# Mutations in a minibinder against a bacterial DUF4242 domain-containing protein

Target sequence: MAHYLIVHNVESYPSSQDEWIDTMRRLRLRACGEVTWLHSFFEPGTGKLYCQWQAPDLDSVIACLTEETLALAPIASTSEVVLVDAAWLDEVE

Starting binder sequence: SRAERIARRLERELREKLSSPEGKAVADSFMAAAFSPGLFLDALRRHGFDFGGDARDPEIRKELMDAAWRAARDYKQQ

The site on the target, a bacterial DUF4242 domain-containing protein, comprised a loop from E11 to S16, helical residues Q17, D18 and W20, strand residues F42 and L49, and loop residues P44 and G45. The 78-residue binder faced it with helices 2 and 4. All structures and binding changes described here came from prediction, and none was measured. Each mutant was compared with the baseline, the best binder up to that point.

## The target's Y13 loop and its surroundings

R73->Q, in binder helix 4, was predicted to be deleterious. The arginine had hydrogen-bonded to the backbone of target Y13 and P14 and lain against both residues and S15. With the shorter, uncharged glutamine, the complex could not be modelled confidently, which suggested that the starting design relied on arginine's reach.

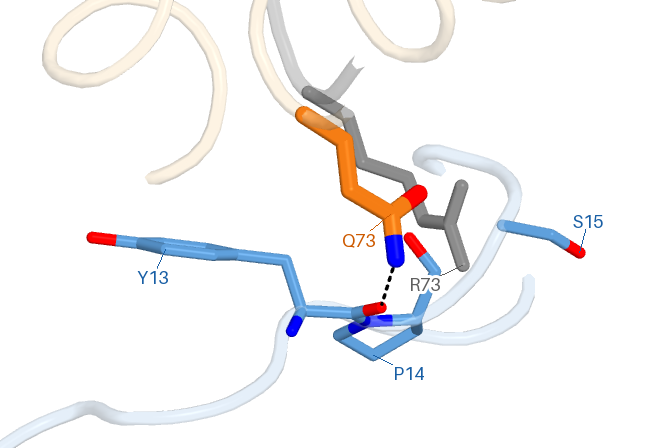
R73->Q beside target Y13, P14 and S15, with the old side chain in gray, the new one in orange and target residues in blue. Dashes in these pictures mark polar contacts in a single prediction; only those that persist from model to model count as bonds in the text.

The helix 2 pair A25->S and A34->G was predicted to be strongly beneficial and became the baseline. Position 25 had no stable contact with the target as either residue, while G34 kept the backbone hydrogen bond that A34 had made to target Q17. Elsewhere, binder F35 and Q77 gained packing against target Y13. Removing a methyl group may have let the helix settle more snugly, but neither mutation was tested alone.

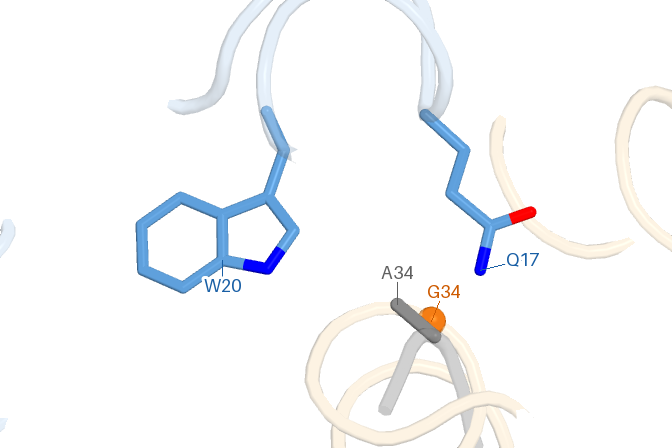
A34->G near target Q17 and W20.

Q77->S, near the end of helix 4, was predicted to be deleterious. Glutamine had both packed against target Y13 and hydrogen-bonded to its backbone, whereas serine made no lasting contact, probably because it was too short.

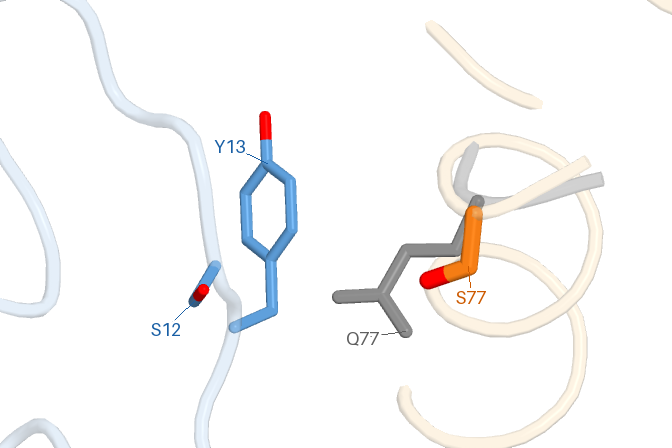
Q77->S near target S12 and Y13.

A strongly deleterious effect was predicted for M31->R in helix 2. Methionine had rested against the rings of target Y13 and F42, and the mutant had no reliable binding pose. Burying a charge in this nonpolar patch was the likely penalty.

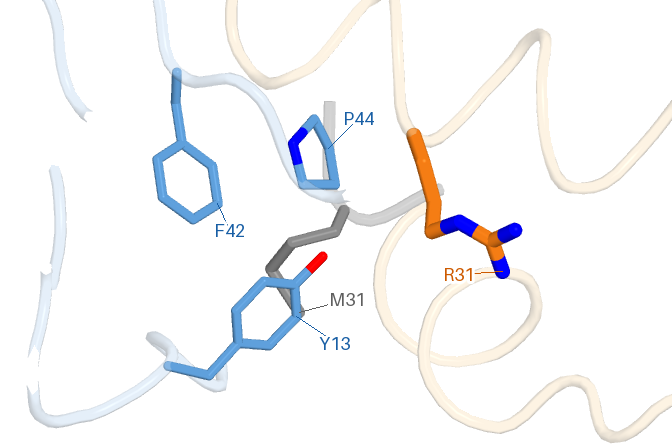
M31->R with target Y13, F42 and P44.

Q77->N was predicted to be beneficial and was carried forward. Like glutamine, asparagine packed on target Y13 and hydrogen-bonded to its backbone, so the contacts did not explain the gain. An amide one methylene shorter may hold the same interactions with less loss of flexibility, while still reaching further than serine.

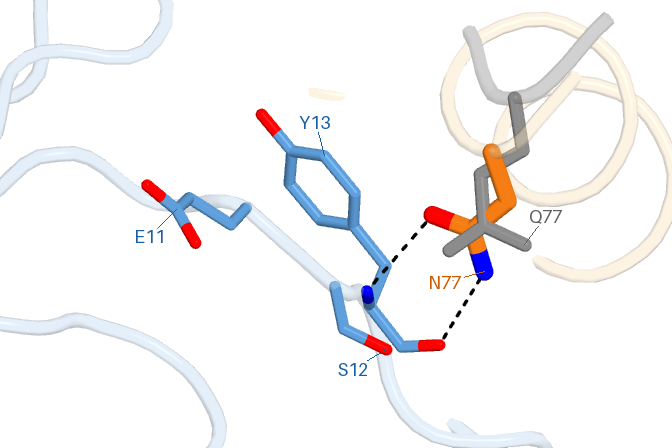
Q77->N beside target E11, S12 and Y13.

## Polar contacts along helix 4

Together, K62->N and M65->S in helix 4 were predicted to be deleterious. Lysine had formed a salt bridge with target D18, and asparagine no longer engaged the target. Position 65 only grazed target Q17 before and after. The lost charge pair was the more plausible cause, though the mutations were not separated.

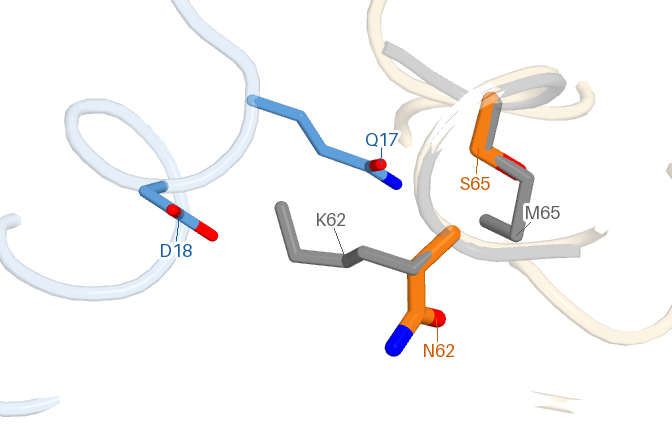
M65->S and K62->N near target Q17 and D18.

K24->T in helix 2, with D66->F in helix 4, was predicted to be strongly deleterious, and no confident complex emerged. K24 had hydrogen-bonded to the backbone of target G45, a distance threonine was unlikely to span. D66 had sat near the like charge of target D18, but any relief from removing it may have been outweighed by phenylalanine's bulk or the loss of K24.

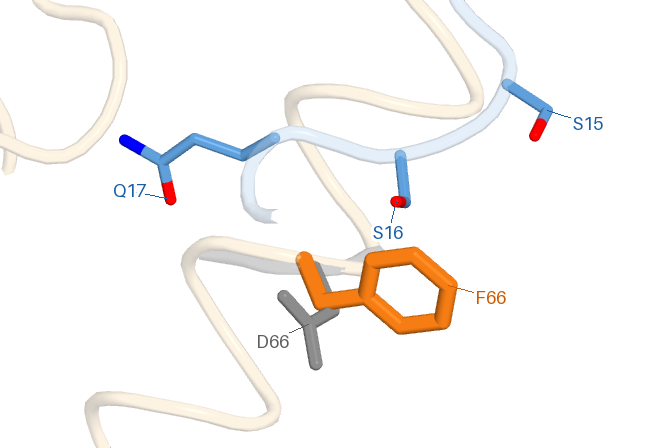
D66->F, laid onto the baseline pose, near target S15, S16 and Q17.

The triple mutant K24->R, R73->E and K76->E was also predicted to be strongly deleterious, and its placement was uncertain. All the original residues had hydrogen-bonded to target backbone: K24 at G45, R73 at Y13 and P14, and K76 at P44. R73 and K76 had also packed on target Y13. Glutamate cannot donate hydrogen bonds to backbone carbonyls, so the charge reversals were more suspect than the conservative change at 24.

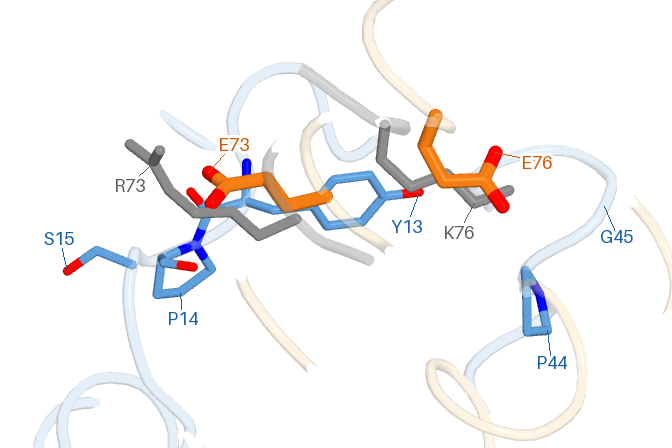
R73->E and K76->E with target Y13, P14, S15, P44 and G45.

For S25->A combined with W69->Y, the predicted effect was strongly deleterious. Position 25 again had no steady contact. In helix 4, tyrosine preserved tryptophan's hydrogen bond to the backbone of target P14 and its packing on P14, S16 and Q17, but lost target W20. The smaller ring may have underfilled the site, although the reversion at 25 could have contributed.

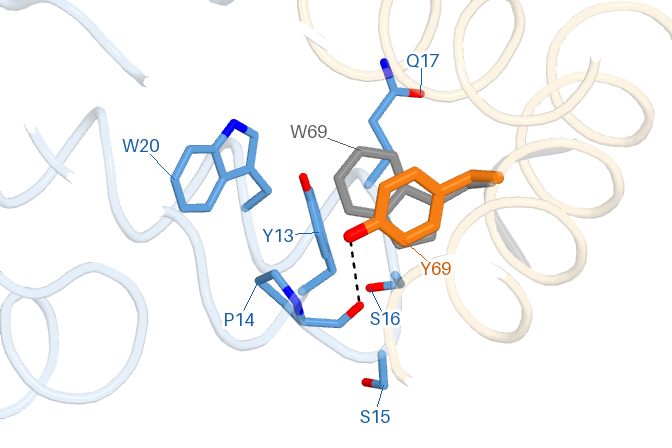
W69->Y among target Y13, P14, S15, S16, Q17 and W20.

K62->I alone was predicted to be strongly deleterious and left the pose unresolved. Isoleucine could not replace the salt bridge to target D18. Together with the earlier asparagine mutant, this pointed to a preference for positive charge here.

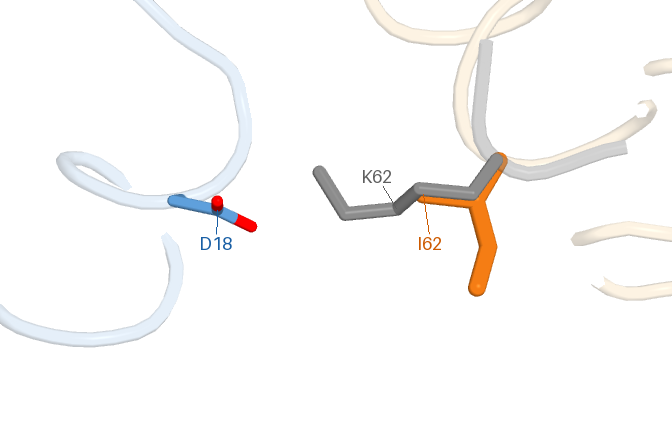
K62->I opposite target D18.

## Helix 2 against the aromatic patch

A32->W with A33->L was predicted to be strongly deleterious. A32 had packed on target P44, whereas tryptophan hydrogen-bonded to target Y13 and packed on Y13, W20, F42 and L49. Leucine lost the faint touch of A33 on target Q17. The binder shifted: its K24 and D28 gained contacts with target G45, D28 also met target F42, and D66 left target D18, but binder F35 lost its packing on Y13 and F42. The new ring apparently made its contacts at the cost of a better existing fit.

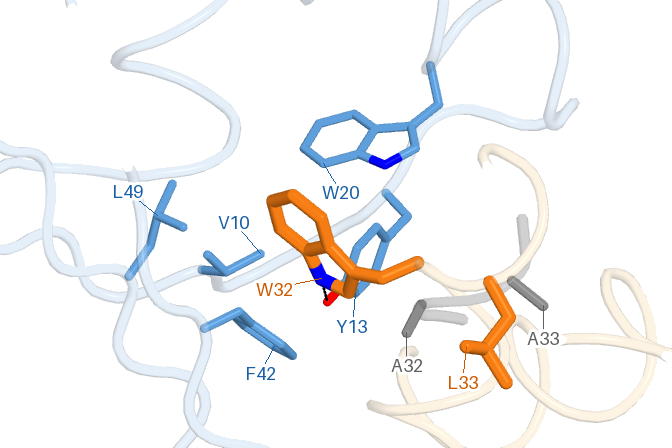
A32->W and A33->L, with the old binder laid onto the new pose, near target V10, Y13, W20, F42 and L49.

The combination of G34->A, D54->E and P58->R was predicted to be strongly deleterious, with no dependable pose. The backbone of G34 had bonded to target Q17, while D54, in a loop, and P58, in helix 4, had made no stable target contacts. Alanine had supported the same bond in the starting design, so the contacts did not account for the whole effect. The distant mutations may have disturbed the binder's own fold.

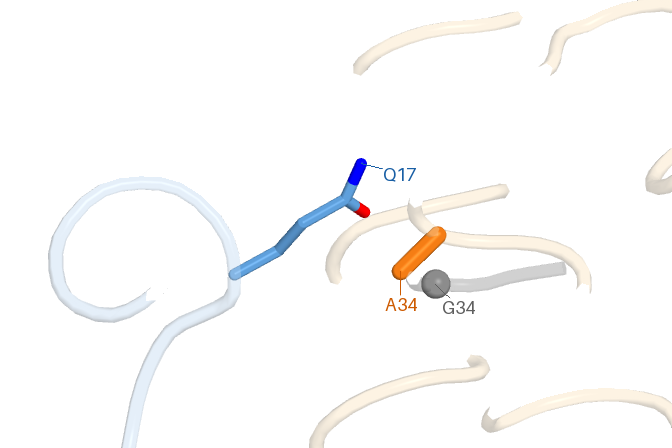
G34->A beside target Q17.

On its own, A32->Y was predicted to be strongly deleterious. Replacing the methyl group that lay against target P44 with a ring left no confidently docked complex. As with tryptophan, the likely problem was lack of room.

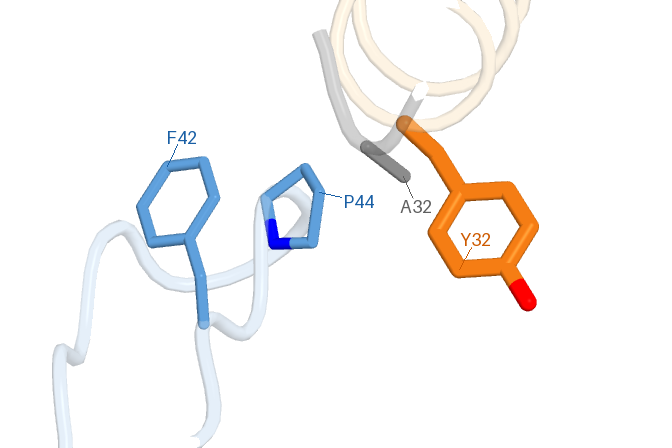
A32->Y near target F42 and P44.

## The rim and center of the interface

Binder mutations E13->V, R73->Q and D74->E were jointly predicted to be beneficial and formed the new baseline. Positions 13 (helix 1) and 74 (helix 4) had no steady target contacts before or after. Q73 kept only the packing on target S15, giving up arginine's contacts with Y13 and P14, and binder W69 stopped packing on P14. These losses did not explain the improvement. Since R73->Q alone had been predicted to harm the starting design, its effect apparently depended on the accompanying mutations or those adopted in between.

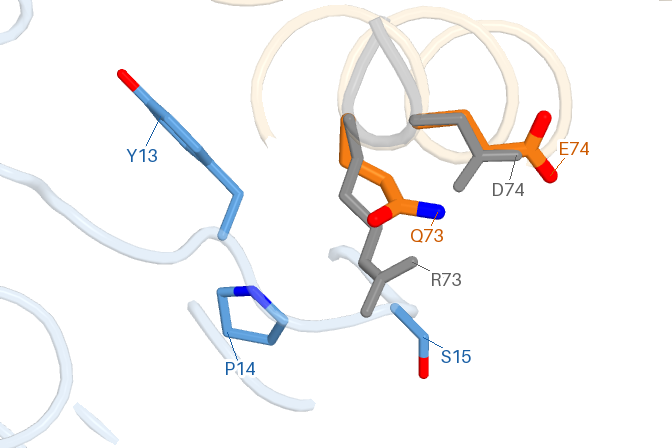
R73->Q and D74->E near target Y13, P14 and S15.

In helix 2, K24->M plus A33->S was predicted to be strongly deleterious. Methionine, long but lacking lysine's amino group, lost the hydrogen bond to the backbone of target G45. Position 33 still only brushed target Q17, and binder W69 gained packing on target Y13. The missing bond was the clearest candidate cause, although serine may also have weakened the helix.

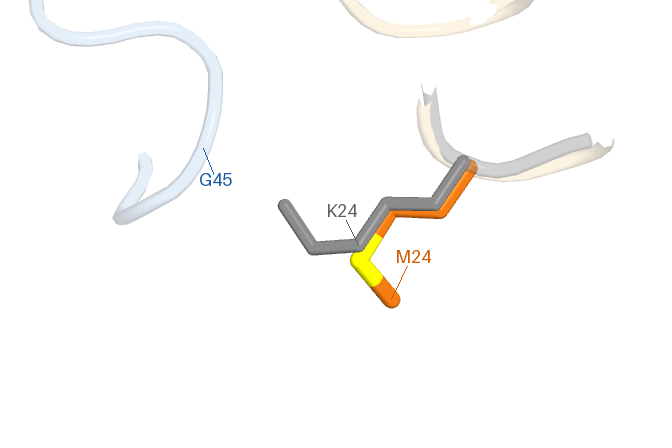
K24->M near target G45.

A strongly deleterious outcome was predicted for F35->R, P37->L and D66->E together, and the mutant could not be positioned with confidence. F35 had nestled against target Y13, W20 and F42. P37, in helix 3, had scarcely met target Q17, and D66 had lain near target D18. Putting a charge into the aromatic cluster was probably the main cost, but it was not isolated.

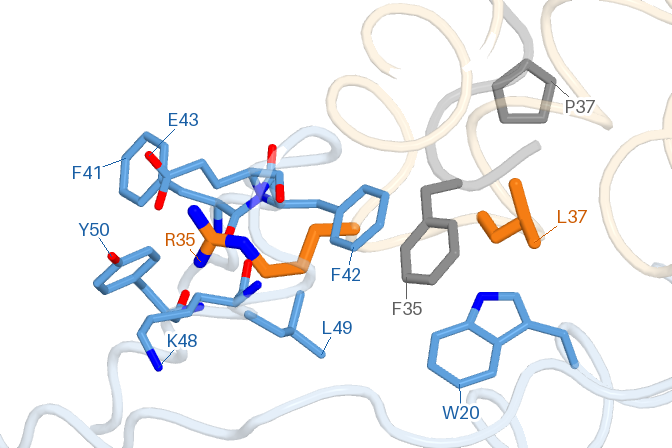
F35->R and P37->L, laid onto the baseline pose, near target W20, F42, L49 and neighboring residues.

W69->F was predicted to be strongly deleterious. Phenylalanine retained packing on target S16, Q17 and W20 and added S15, but lost the hydrogen bond to the P14 backbone. Binder D66 also moved away from target D18. Tyrosine had kept the bond and lost W20, and phenylalanine did the reverse, suggesting that tryptophan was favored for providing both.

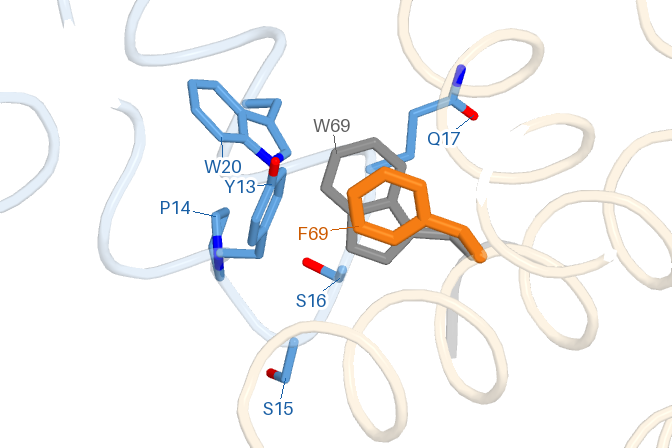
W69->F among target Y13, P14, S15, S16, Q17 and W20.

## What the predictions favor at this site

The best design carried E13->V, A25->S, A34->G, R73->Q, D74->E and Q77->N. It had a confidently modelled interface and was predicted to bind far better than the starting design.

Final binder sequence: SRAERIARRLERVLREKLSSPEGKSVADSFMAAGFSPGLFLDALRRHGFDFGGDARDPEIRKELMDAAWRAAQEYKNQ

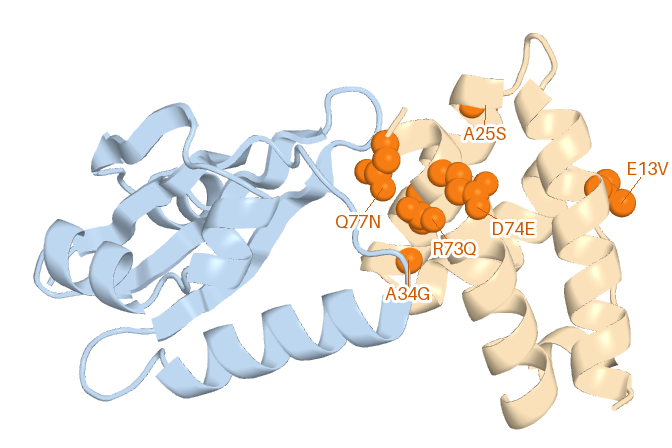
The final complex, with the target in pale blue, the binder in pale orange and side chains that differ from the start as orange spheres.

The predictions favored nonpolar side chains, binder M31 and F35, against the aromatic patch of target Y13, W20 and F42. Binder position 69 was best served by tryptophan, which could both reach target W20 and bond to the P14 backbone. Helix 2 appeared to need small residues where it approached closely, with A32 against target P44 and G34 beside target Q17, though glycine's benefit was seen only alongside S25.

Around this core, the favored binder offered hydrogen-bond donors to exposed target backbone: K24 to G45, K76 to P44 and an amide at 77, preferably asparagine, to Y13. It also paired K62 with target D18. Position 73 took arginine or glutamine depending on the rest of the sequence. The predictions argued against charge in the aromatic patch, large rings at 32, smaller rings at 69, serine at 77 and loss of the lysines, although the evidence for K24 and K76 came only from combined mutations.